Engineer: The target is the sulfur carrier protein ThiS: MIAIKVNQEDHHILENITLQEFVENLKIQTNGIAIAINNTVVKKTDWSSRLLQNNDDILIIKSTQGG

The starting antibody Fv, numbered sequentially along each chain, is: VH: EVQLVESGPGLVQPSQSLSITCTVSGFPSSLDRIHWVRQSPGKGLEWLGVILFLDDTSYNAAFISRLSITKDNSKSQVFFKMNSLQPNDTAVYYCDREDVATLGMLYWGQGTLVTVSA VL: DVLMTQSPLSLPVSLGDQASISCRSSQTLVNSVGKTRLEWYLQKPGQSPKLLIYKLSTRFYGVPDRFSGSGSGTDFTLKISRVEAEDLGVYYCFQSLTAVGTFGGGTKLEIK

The two are predicted to dock like this:
């Protein structure tokens, strides 16, 4: 288990999980979201290569399309 | 240990709305991944919906037009509201929480019986 | 929504028998990272359902090794190698591929 922070809330997850697998496990709609880890944006094409690490600070932002 | 308790009205008249409160206690740092499941005498388990991270909700297609799930993190409560009840909605209603390690529905309430009069 | 078809509806056994329960999905349950999102639950009379198996074949903590799950992307089996009295009840498969989950119809394991 590793400890991470997601939108300022603590979570415990299994080790050796990529950002893509983590987002898959959330089962939320991913269209229009952006993700930063430790204040650095992670492009969607990099989610499968970014391994989550203990104490990663993850920010997930859901943008709304304008009217 | 994580515990969930459903609190509902018991008896509902036809065409009325059902409101059930799921109170969650124990170790969760957030109030997400709460599923709702019911069981009627003529059917097995029927999955109804879930509230996920960022208040994202998903519903069984058969219920989406009349079901809403909301929450209040400050009260550790998840709210289930279903409109336009009919007698075939008579069932035991459960809330349950998905486990972070297994991603399965591990923590179940005892269920609350809701009877819709004929 | 993914359709889950479970068989048989009722499975009468003698204690000590092997039992086999089938579940079939209308689409693959393998997600984008290669995990099969199929679970098995047991509900005993008067109790809430309990998780037995997750991710196709992984037993939950405390579940005896006489329970095993197996399958492909759409065709799944729960086996009990030697049925004991505590195993009686209704078994459900459940798909958790997306946020919209689906139970199978259930299989009642009961004494002949």

Analyst: Every structure and outcome here is a computed prediction, and none has been checked by experiment.

Engineer: What does light N31A do?

Analyst: It scores level with the starting design, which remains the parent. Neither asparagine nor alanine at this CDR-L1 position keeps a steady contact with the target, so the amide appears to contribute little.

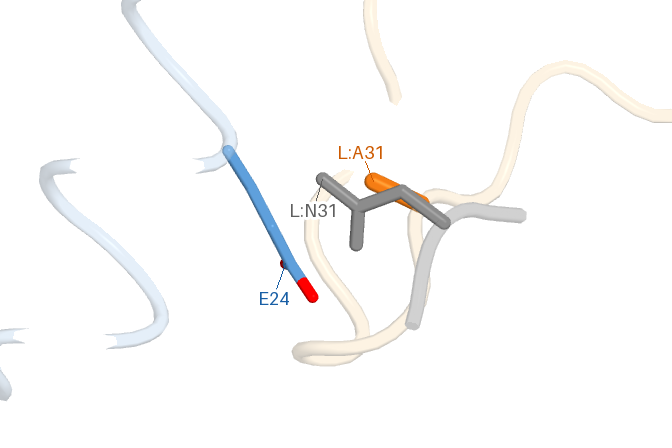
Light N31A near target E24, with the old side chain in gray, the new one in orange and target residues in blue. In every panel, a dashed line is a polar contact in that particular model; the discussion ignores those that don't recur across predictions.

Engineer: What about heavy R33P, in CDR-H1?

Analyst: That mutant scores above the parent and replaces it. Neither residue has a lasting target contact, but nearby heavy L31 now packs against target V6 and H11. Proline restricts the backbone, so it may hold the loop where the leucine can reach them. Removing a bulky, charged side chain could also matter.

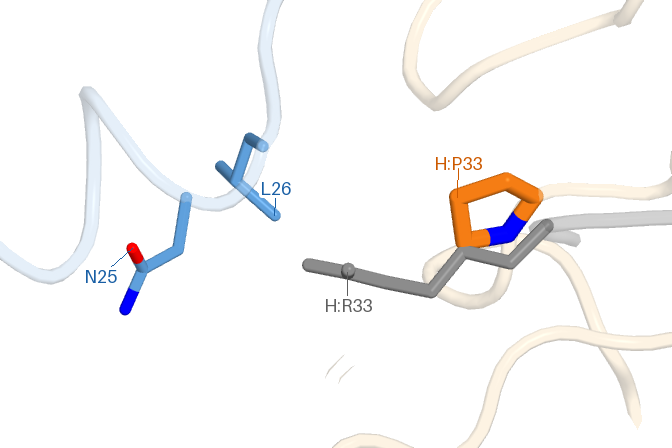
Heavy R33P with target N25 and L26.

Engineer: How does heavy L31Y+A101F fare?

Analyst: It scores below the parent. Heavy L31 sits against a largely hydrophobic patch of target V6, H11, F22 and L26, whereas tyrosine lies against target E9 instead. In CDR-H3, alanine only grazes target L14, while phenylalanine reaches target I4, H11, I13 and F22. Other contacts form too, though heavy D56 leaves target I28. The leucine's fit may be worth more than all the additions, but the two substitutions cannot be judged separately.

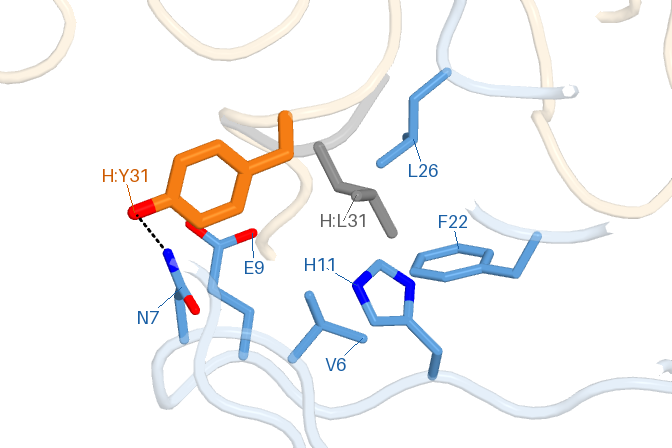
Heavy L31Y with target V6, N7, E9, H11, F22 and L26.

Engineer: And light L97Q+A99D, in CDR-L3?

Analyst: This one scores far below the parent. Both original residues brush target K27, and neither replacement holds a contact, so the aspartate forms no salt bridge with that lysine. Light S32 also loses its hydrogen bond to target E24, light V33 leaves target E21, and heavy D56 leaves target I28. Making this loop more polar seems to disturb the interface well beyond it.

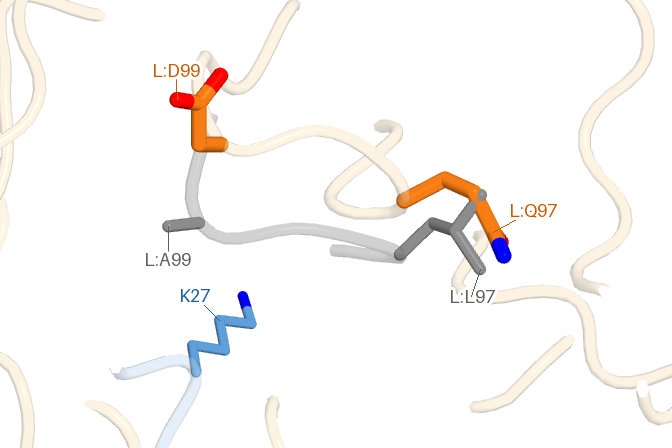
Light L97Q+A99D with target K27.

Engineer: What happens in CDR-H2 with heavy L52I+F53L?

Analyst: The score falls below the parent's. Isoleucine at heavy 52 keeps the leucine's contacts with target K27 and I28. Heavy F53, however, spans target V6, N7, L26, I28 and I60, and leucine retains only the last two. Heavy D56 also comes off target I28. A smaller side chain probably covers this hydrophobic surface less well, although the isoleucine may share the blame.

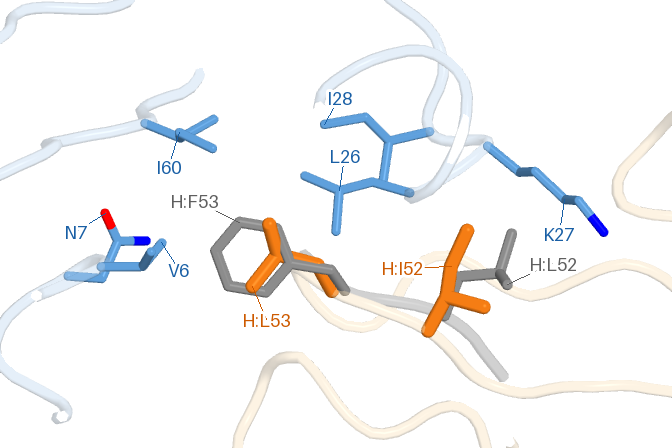
Heavy L52I+F53L with target V6, N7, L26, K27, I28 and I60.

Engineer: Take heavy T102I + light V100T.

Analyst: The pair scores above the parent, and both substitutions carry forward. These positions, in CDR-H3 and CDR-L3, have no steady hold on the target before or after, and heavy L52 even gives up its contact with target I28. The contacts do not explain the gain.

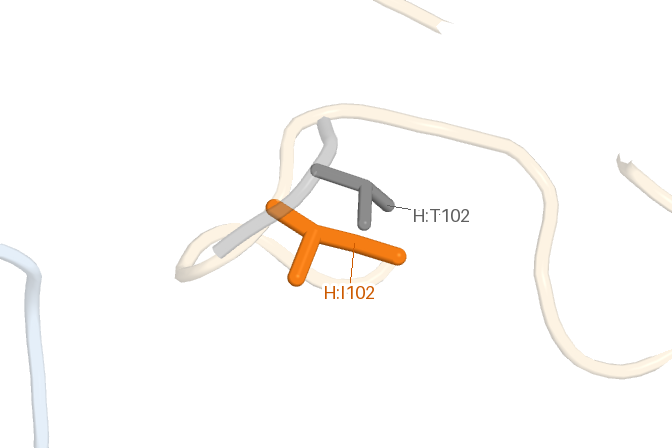
Heavy T102I, with no target residue close enough to be drawn.

Engineer: Where does heavy D56E + light R37F land?

Analyst: It scores about even with the parent, which stays. Heavy D56 packs against target I28, hydrogen-bonds to the backbone of target Q29 and forms a salt bridge with target K62. The longer glutamate keeps all of that and adds packing against Q29. Phenylalanine at light 37 removes a positive charge near target K27, but sacrifices the arginine's hydrogen bond to target N25. Heavy L52 gains target I28, and heavy A101 gains target M1. The effects may cancel, or each may be small.

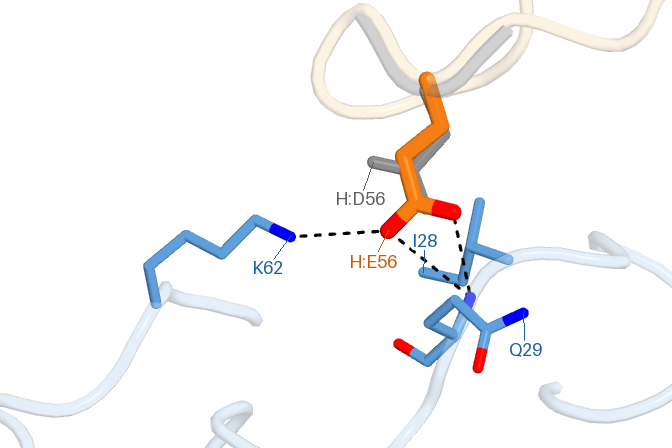
Heavy D56E with target I28, Q29 and K62.

Engineer: What comes of heavy S29H+F53H?

Analyst: A score far below the parent's. In CDR-H1, histidine rests against target H11, which the serine only skims. At heavy 53, histidine hydrogen-bonds to target N7 and keeps target I28, but loses target L26 and I60. A polar ring is probably a poor match for those aliphatic side chains, though the pairing leaves the cause uncertain.

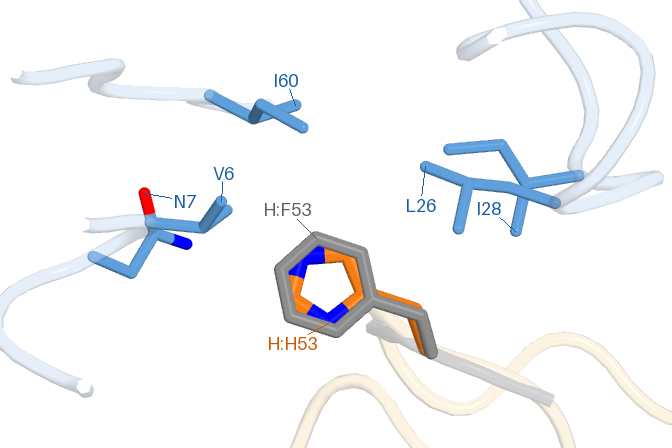
Heavy F53H with target V6, N7, L26, I28 and I60.

Engineer: How about heavy L52F alone?

Analyst: It scores below the parent. Leucine and phenylalanine both lie against target K27, so the ring brings no new partner. The contacts give no clear reason for the drop, but the bulkier side chain may fit less comfortably here.

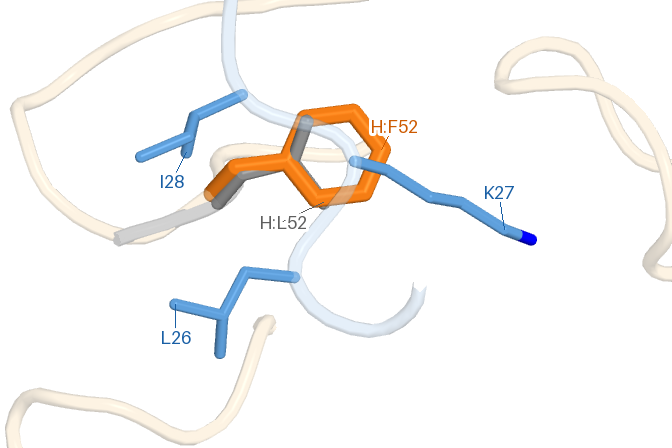
Heavy L52F with target L26, K27 and I28.

Engineer: And heavy L54I + light L97I?

Analyst: The parent scores above this mutant. Isoleucine at heavy 54, in CDR-H2, keeps the packing against target K62 and adds target I28 and a backbone hydrogen bond to K62. Heavy L52 also reaches I28, while light 97 loses its faint touch on target K27. These mostly added contacts do not account for the result. Isoleucine branches closer to the backbone than leucine, which might strain either loop.

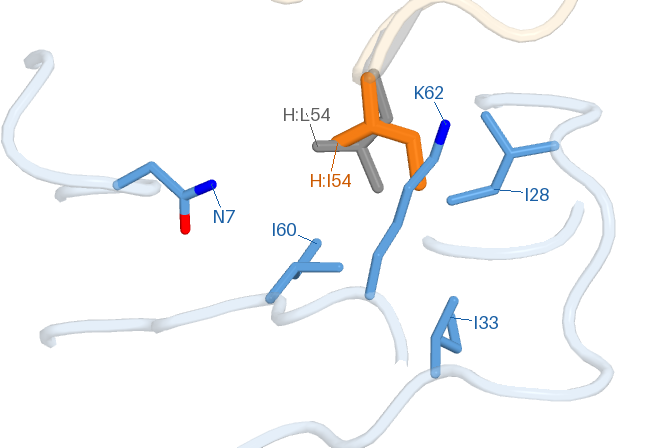
Heavy L54I with target N7, I28, I33, I60 and K62.

Engineer: What does heavy S30P+F53L give?

Analyst: It scores below the parent. Heavy S30, in CDR-H1, hydrogen-bonds to target E9 through both side chain and backbone. Proline has neither a hydroxyl nor a backbone NH, and merely rests against E9. Leucine at heavy 53 keeps target I60 but loses target L26 and I28, although heavy L52 picks up I28. Either the lost hydrogen bonds or the thinner packing could be responsible.

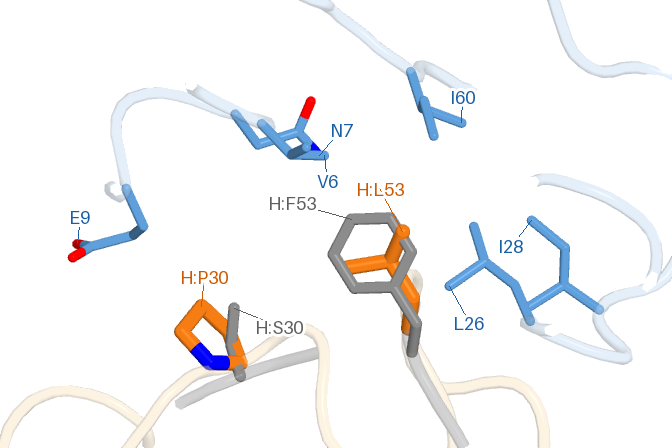
Heavy S30P+F53L with target V6, N7, E9, L26, I28 and I60.

Engineer: Consider heavy S29V+A101G.

Analyst: Its score comes in below the parent's. Valine loses the serine's marginal contact with target E9 and H11. At heavy 101, a slight touch on target H12 gives way to equally slight ones on target I13 and L14. Such small shifts explain little, though glycine may make CDR-H3 too flexible.

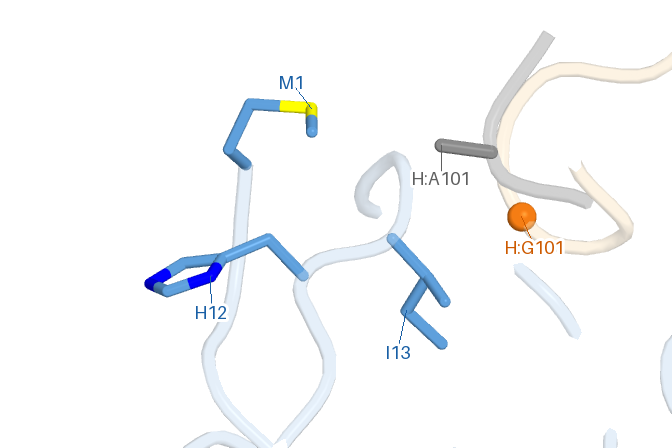
Heavy A101G with target M1, H12 and I13.

Engineer: What is the result for heavy D56E+S58R?

Analyst: It scores above the parent and becomes the new one. Glutamate again preserves the aspartate's contacts and adds packing against target Q29. Heavy S58, in CDR-H2, has no steady partner, but arginine is long enough to hydrogen-bond to the backbone of target K27. Heavy A101 also meets target M1, and light A99 settles against K27. Since heavy D56E gives no net gain alongside light R37F, the arginine is a plausible contributor, but neither substitution appears alone.

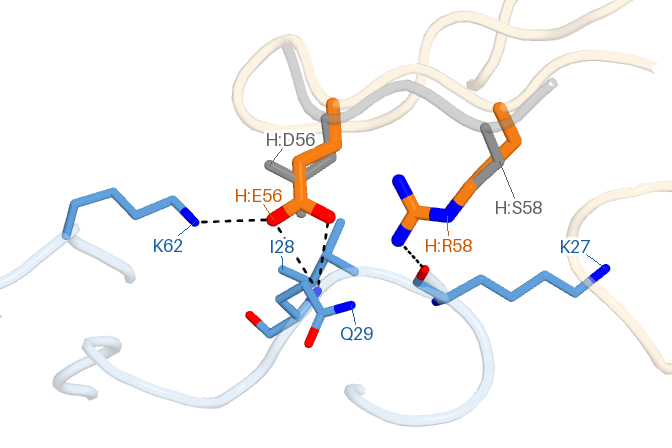
Heavy D56E+S58R with target K27, I28, Q29 and K62.

Engineer: How does heavy F53Y + light A99Y compare?

Analyst: It scores far below the parent. Like histidine, tyrosine at heavy 53 hydrogen-bonds to target N7 and keeps target I28 while losing target L26 and I60. The hydroxyl may draw the ring away from the hydrophobic surface. Tyrosine at light 99 packs against target K27 as alanine does, though its bulk could also cost something. A new salt bridge from heavy E98 to K27 does not rescue the mutant.

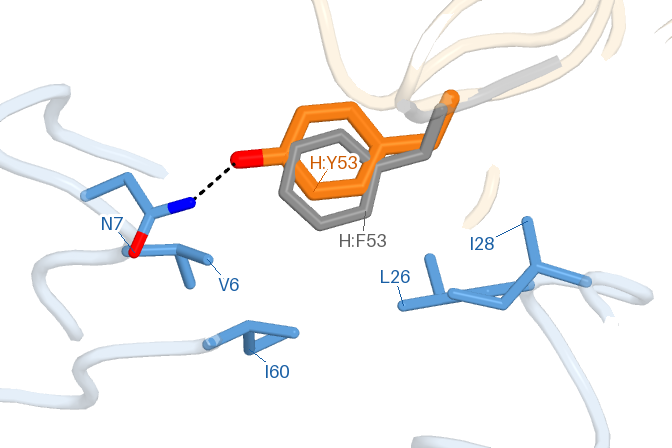
Heavy F53Y with target V6, N7, L26, I28 and I60.

Engineer: And heavy L52F + light S32Q?

Analyst: The mutant scores far below the parent. Phenylalanine touches target I28 as well as K27, but heavy F53 loses target L26, heavy R58 loses its bond to the K27 backbone, and heavy A101 leaves target M1. In CDR-L1, glutamine replaces the serine's hydrogen bond to target E24 with simple packing. The salt bridge from heavy E98 to target K27 appears here too. Heavy L52F is unfavorable alone on an earlier parent, so it probably contributes, perhaps by crowding its neighbors.

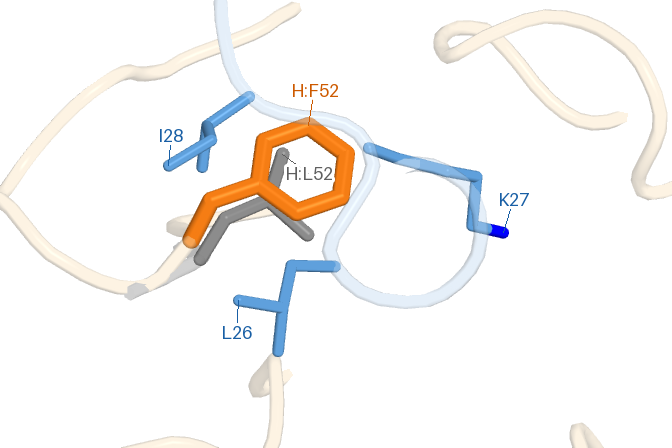
Heavy L52F with target L26, K27 and I28.

Engineer: Which design is best overall?

Analyst: The one carrying heavy R33P+D56E+S58R+T102I and light V100T. It scores far above the starting design, and its interface is predicted with confidence. Its sequence is: VH: EVQLVESGPGLVQPSQSLSITCTVSGFPSSLDPIHWVRQSPGKGLEWLGVILFLDETRYNAAFISRLSITKDNSKSQVFFKMNSLQPNDTAVYYCDREDVAILGMLYWGQGTLVTVSA VL: DVLMTQSPLSLPVSLGDQASISCRSSQTLVNSVGKTRLEWYLQKPGQSPKLLIYKLSTRFYGVPDRFSGSGSGTDFTLKISRVEAEDLGVYYCFQSLTATGTFGGGTKLEIK

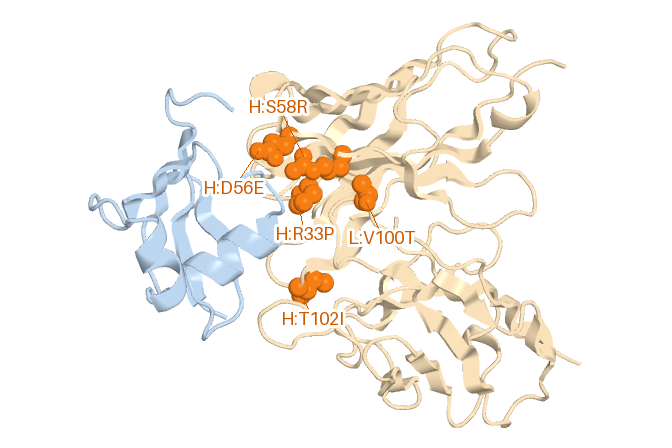
The final complex, with the target in pale blue, the binder in pale orange and side chains that differ from the start as orange spheres.

Engineer: So what does this target want from a binder?

Analyst: The predictions favor hydrophobic side chains of the right size at the center: heavy L31 against target V6, H11, F22 and L26, and heavy F53 against target L26, I28 and I60. Beside them, leucines at heavy 52 and 54 cover target K27 and K62.

Around that core they favor polar partners. Heavy S30 and light S32 donate hydrogen bonds to target E9 and E24, an acidic residue at heavy 56 engages target K62 and the Q29 backbone, and light K35 pairs with target E21. Target K27 is a hub, hydrogen-bonded by heavy R58 and the backbones of light S96 and T98, with light A99 packed against it. Residues without direct contact count as well, including proline at heavy 33 and the combination of heavy I102 and light T100.

The predictions argue against a smaller or more polar residue at heavy 53, an aromatic at heavy 31 or 52, losing the serine hydrogen bonds, and polar replacements at light 97 and 99, although most of that evidence comes from paired substitutions. Extra contacts are not enough in these models, especially when they come at the expense of the hydrophobic core.